Interviewer: The target is a PAS domain-containing protein from Erythrobacteraceae: MTTSERCAAIVTDPHQPDNPIVECNDQFLKLTGYERHEVIGRNCRFLTGPETDPKHSKLLHDAIAEQRPVVAEIINYRKDGTPFLNSVMIAPIFDADHSLTGFIGSQVDVSSYSPQTFASLREERAKRLAQNLTPRQRDVLSLLARGKPLKQIAFSLGLSERTVKMHRAAMLRSLQVATNAEAIRIAVRADI

The starting minibinder is: MKKKKKRRKKIEKLFEIFGKLNQIFIPVILDSDLPEDEKEKILEKYHDELQEKVDEIDKELEE

The predicted pose of the binder on its target:
Amino acid sequence: MTTSERCAAIVTDPHQPDNPIVECNDQFLKLTGYERHEVIGRNCRFLTGPETDPKHSKLLHDAIAEQRPVVAEIINYRKDGTPFLNSVMIAPIFDADHSLTGFIGSQVDVSSYSPQTFASLREERAKRLAQNLTPRQRDVLSLLARGKPLKQIAFSLGLSERTVKMHRAAMLRSLQVATNAEAIRIAVRADI
Amino acid sequence: MKKKKKRRKKIEKLFEIFGKLNQIFIPVILDSDLPEDEKEKILEKYHDELQEKVDEIDKELEE
Repeated sequence: MTTSERCAAIVTDPHQPDNPIVECNDQFLKLTGYERHEVIGRNCRFLTGPETDPKHSKLLHDAIAEQRPVVAEIINYRKDGTPFLNSVMIAPIFDADHSLTGFIGSQVDVSSYSPQTFASLREERAKRLAQNLTPRQRDVLSLLARGKPLKQIAFSLGLSERTVKMHRAAMLRSLQVATNAEAIRIAVRADI
Repeated sequence: MKKKKKRRKKIEKLFEIFGKLNQIFIPVILDSDLPEDEKEKILEKYHDELQEKVDEIDKELEE
């Protein structure tokens, strides 16, 4: 429903270290909430955050490395920390000698067009992280999400508190979070 | 000076063409349950169109 407006767009330069943004339009600045000087010279990954699935970042990275076009829907973050579902299309640009000169990328906020997709991607990410937990890590997470203190978790599992702390630390690493509160949010989103 | 103005004009034209092509191709790619091989064919067609327009822009700006 934005057919009358230009989309947010960037150009990157793969000949500079880390393929930085070298051009962007005003629509990109408006979408992301960044100013131009905060964007130029940076790789687009600065838009990622806690709920961004690394699988989607890898799809974009691999397409850039292979010099092929790609489309992906990826959770990105505005400067104020607001997440949105970004429909990203990237394409290589070549000169007359068939030498790569750059990549051009578009960004479209599709959160309101695809609210179920946005929710589903966040849920899918949480479920995938939770599925990689060991049984003990999952047991600890489930009891934490029910508000159980470490002593009660240890008692329920027949383990020492030291052993529970070890499983909790491994669980936090497997979920890629730093705090129990973050882990509990993942448990809720994964329906644990 | 002339080189800087030419580059900025190229970028402006690129963003305009990119926007128009994306209005056509993004809905096709995102709103369907296309097999991956058909999605790749559509992306290749999109890229061919984009590159053709880039080549046209480059020719226009060399004059």

Designer: All structures and effects here are computed predictions, with no binding measurements behind them.

Interviewer: What does L14F do in the binder's first helix?

Designer: Predicted binding is sharply reduced. L14 only grazes the target's I104, and with phenylalanine the binder cannot be placed reliably. The larger ring may not fit there.

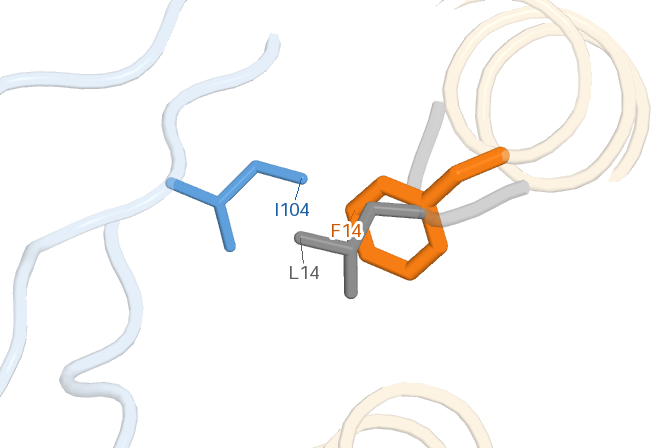
L14F near target I104, with the old side chain gray, the new one orange and the target blue. Each close-up shows one of several predicted models, with close polar atoms joined by dashes; the description keeps to bonds found in a majority of the models.

Interviewer: And L14F+I26V, both in that helix?

Designer: Again, predicted binding is greatly reduced. The binder's I26 originally rests against target M89, but this variant has no dependable placement. L14F alone does similar damage, so the valine's effect is unknown.

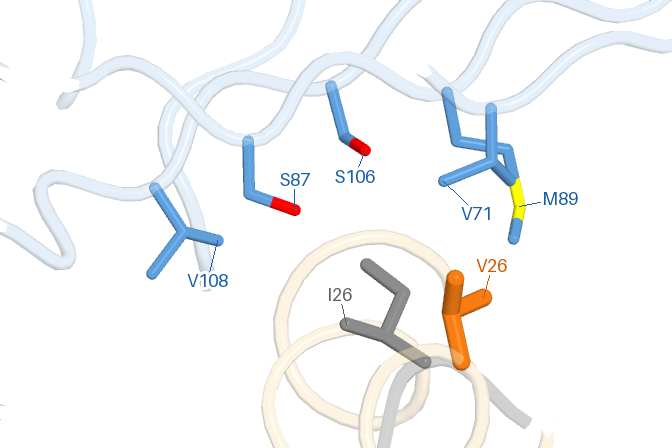
I26V, with the variant overlaid on the earlier pose, near target V71, S87, M89, S106 and V108.

Interviewer: What about L30I, late in the first helix?

Designer: Predicted binding is essentially unchanged. Leucine brushes the target's V71, E73 and S87, while the similarly sized isoleucine settles against S87 with no evident benefit. The starting design stays.

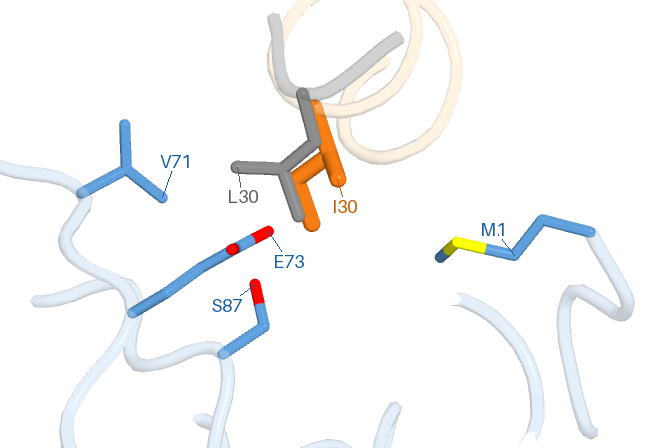
L30I beside target V71, E73 and S87.

Interviewer: How does E12P+L43G fare, with one change in each helix?

Designer: It reduces predicted binding. Binder L43 lies against target V70 and V71, whereas glycine, lacking a side chain, barely reaches target P69. Proline loses E12's faint contact with target R6. Elsewhere, binder L30 gains target Y113 and binder I26 leaves target M89. Lost hydrophobic contact could be responsible, but both new residues also tend to destabilize helices.

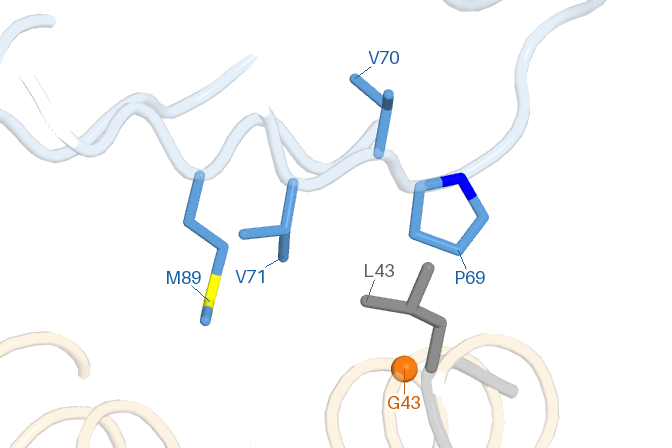
L43G near target P69, V70, V71 and M89.

Interviewer: What happens with R7W+F25Y in the first helix?

Designer: Predicted binding improves, making this the best design so far. R7's salt bridge to target E23 gives way to a tryptophan that both lies against E23 and hydrogen-bonds to it. Neither residue at binder position 25 touches the target steadily, and binder I26 loses target M89. Tryptophan's broad ring is a plausible source of the gain, though the changes aren't separated. Both carry forward.

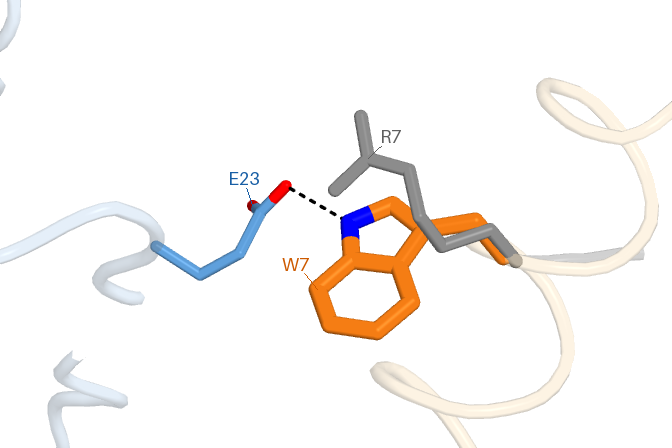
R7W beside target E23.

Interviewer: On that background, what about F15V+V54A, one in each helix?

Designer: There is a large reduction in predicted binding. Binder F15 spans the target's A9, I10, V11, E23, C24, N25 and I104, and valine keeps only N25. Alanine at 54 scarcely reaches target I93, which V54 covers. Binder I11 gains target V11, but W7's hydrogen bond goes, as does binder L14's contact with I104. Removing the ring probably matters most, although both changes shrink hydrophobic side chains.

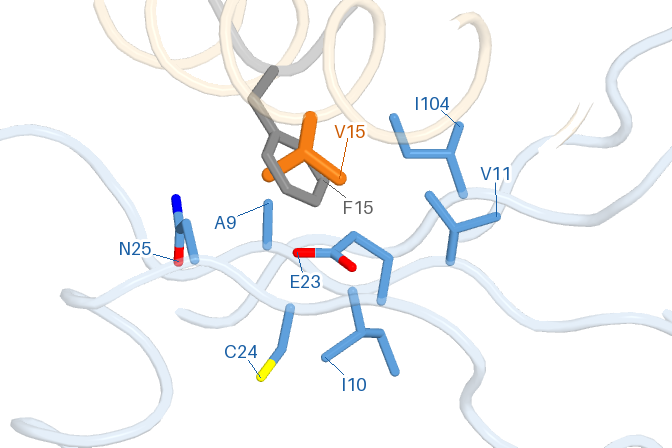
F15V among target A9, I10, V11, E23, C24, N25 and I104.

Interviewer: And L43N alone, in the second helix?

Designer: Predicted binding falls steeply. Leucine nestles against the target's P69, V70 and M89, while asparagine only skims V71 and M89. Binder H47 also loses its hold on target P92, including a backbone hydrogen bond. Together with the glycine variant, this suggests that the patch needs a substantial nonpolar side chain.

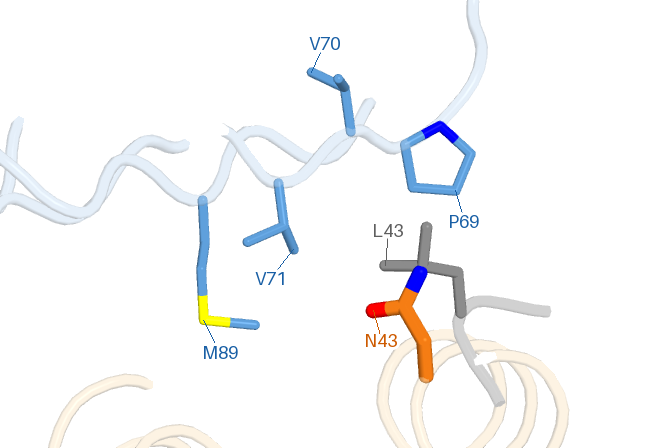
L43N near target P69, V70, V71 and M89.

Interviewer: What comes of G19A+L30A in the first helix?

Designer: Predicted binding stays about the same, and neither is kept. G19's light contacts with target S4 and C7 disappear, as does L30's contact with target E73, while binder I26 regains target M89. As with L30I, leucine at 30 seems dispensable.

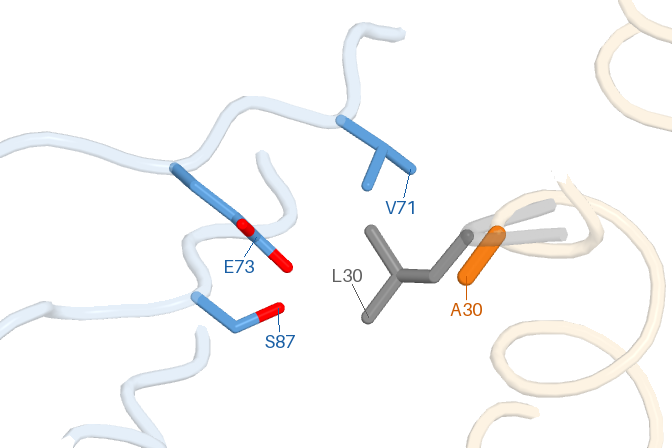
L30A near target V71, E73 and S87.

Interviewer: How about E16Q+V54E, in the first and second helices respectively?

Designer: That pair strongly reduces predicted binding. Binder position 16 merely trades a glancing contact with target S4 for one with E5. Glutamate at 54 still meets target I93, but putting a charge against a hydrophobic side chain may be costly. Binder I11 gains target V11, yet W7's hydrogen bond is lost, and binder L14 and F18 leave target I104 and A9 respectively.

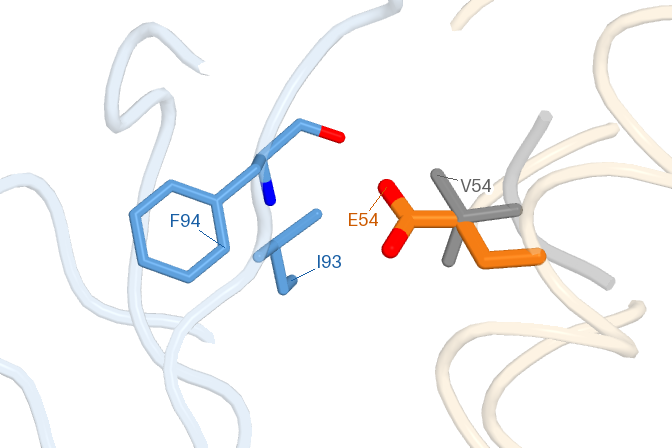
V54E beside target I93 and F94.

Interviewer: What does G19I+N22Y do, midway along the first helix?

Designer: Predicted binding is much reduced. Isoleucine presses on target C7, which glycine only brushes. Tyrosine spreads across target C7, M89, S106 and V108, and binder I11 gains target V11, but N22's hydrogen bond to S106 is gone. The added contact may not repay that loss, or the two bulky residues may crowd the interface.

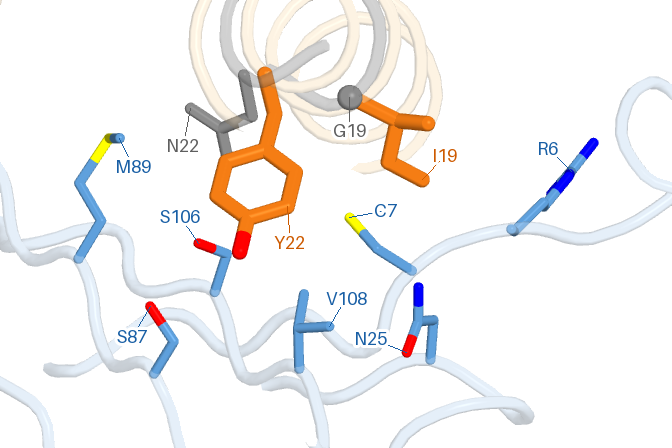
G19I+N22Y near target C7, M89, S106 and V108.

Interviewer: And E16L+F18I, in the same helix?

Designer: Predicted binding is improved, and both join the best design so far. Leucine skims target E5 and R6, where glutamate skimmed S4. F18 lies across target A9, I104, G105 and S106, whereas isoleucine retains only I104, which binder L14 no longer rests against. These contacts don't explain the gain, and neither change can be credited alone.

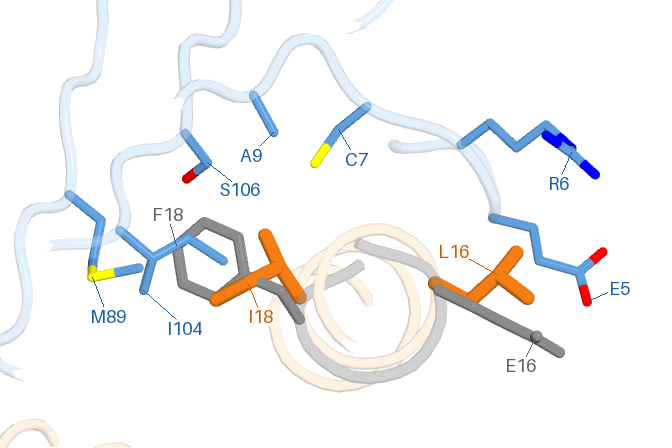
E16L+F18I near target E5, R6, A9, I104 and S106.

Interviewer: What is the effect of Y46F in the second helix?

Designer: It leaves predicted binding roughly unchanged, so tyrosine stays. Either ring leans on target M89, suggesting that the hydroxyl adds little. Binder F15 loses target I104 without apparent cost.

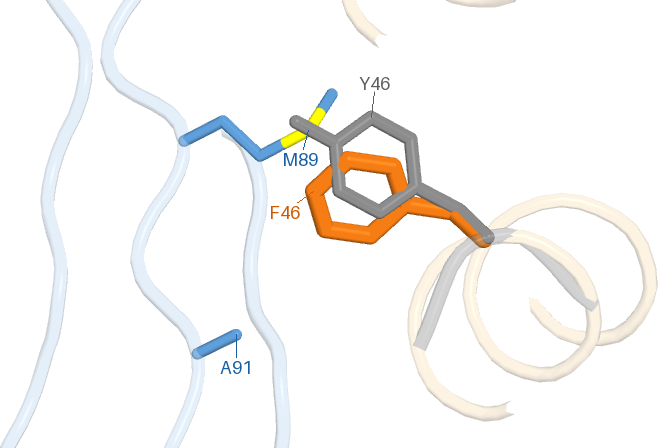
Y46F beside target M89 and A91.

Interviewer: How does I29K fare, near the end of the first helix?

Designer: It improves predicted binding and is carried forward. Isoleucine contacts target V71, while lysine lies against target E73, and the binder shifts. Binder I18 gains target G105 and S106, and binder N22 hydrogen-bonds to the backbone of target S87. Meanwhile, binder L30 and Y46 let go of target E73 and M89 respectively. A positive charge may suit the acidic E73, though no salt bridge appears, and the repositioning could matter as much.

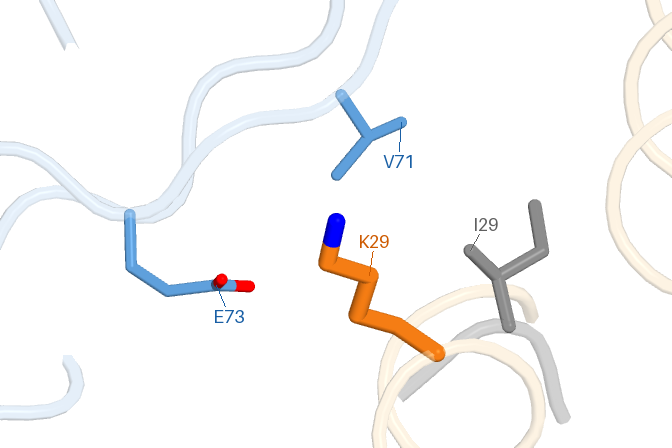
I29K near target V71 and E73, with the old binder overlaid on the new pose.

Interviewer: What about G19A+H47Y, one in each helix?

Designer: Predicted binding is reduced by a wide margin. H47 touches target P69 and P92 and hydrogen-bonds to P92's backbone. Tyrosine instead lies along target P69, V70 and V71, bonding to V71's backbone. Alanine meets target R6, where glycine grazed C7 and S106. The binder moves: its W7 swaps target E23 for V11, and its F15 loses target E23 and C24, although its K29 gains a salt bridge and its L30 a contact with target E73. G19A was tolerated earlier, which casts suspicion on tyrosine, but that was in a different background.

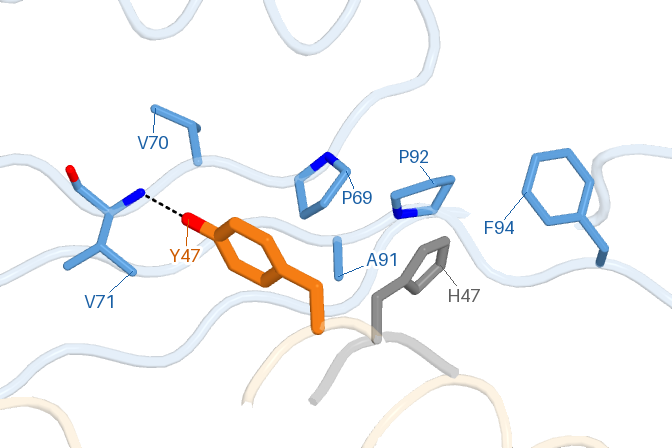
H47Y near target P69, V70, V71 and P92.

Interviewer: And D33E+K45W, in the connecting loop and second helix?

Designer: These reduce predicted binding. D33's salt bridge to target R185 disappears even though glutamate keeps the charge, perhaps because side-chain length matters. Tryptophan finds no steady partner, whereas K45 lightly touches target Q176. Binder I26 also loses target S87. Either change could contribute.

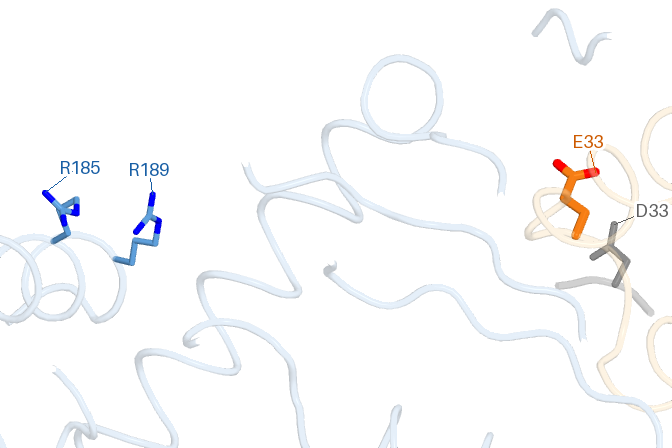
D33E near target R185 and R189.

Interviewer: Which design is best overall?

Designer: The one carrying R7W+E16L+F18I+F25Y+I29K. Its predicted binding is greatly improved over the start, and its interface is modelled with confidence: MKKKKKWRKKIEKLFLIIGKLNQIYIPVKLDSDLPEDEKEKILEKYHDELQEKVDEIDKELEE

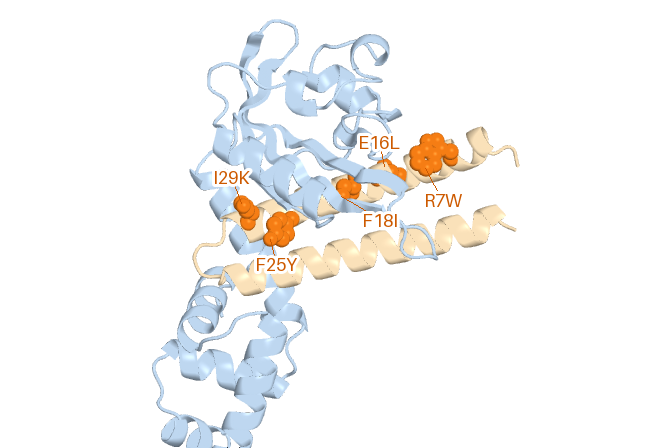
The final complex, with the target pale blue, the binder pale orange and the side chains changed from the start as orange spheres.

Interviewer: So what does this target want from a binder?

Designer: The predictions favor hydrophobic coverage of its strands: binder F15's ring over the patch around target A9 to V11, L43 against target P69 to V71, and V54 against target I93. The binder's I18, Y25 and I26 extend that coverage in the final model.

They also favor well-placed polar groups: binder N22 bonding to target S87 and S106, binder H47 and Q51 to the backbones of target P92 and F94, and binder D33 pairing with target R185. Lysine at binder position 29, beside target E73, helps on its own, while R7W+F25Y and E16L+F18I are supported only as pairs.

On the binder, they argue against phenylalanine at 14 and polar or tiny residues at 43. With less certainty, because the changes come paired, they also disfavor proline at 12, shrinking F15, shrinking or charging V54, enlarging both 19 and 22, and replacing H47 or D33.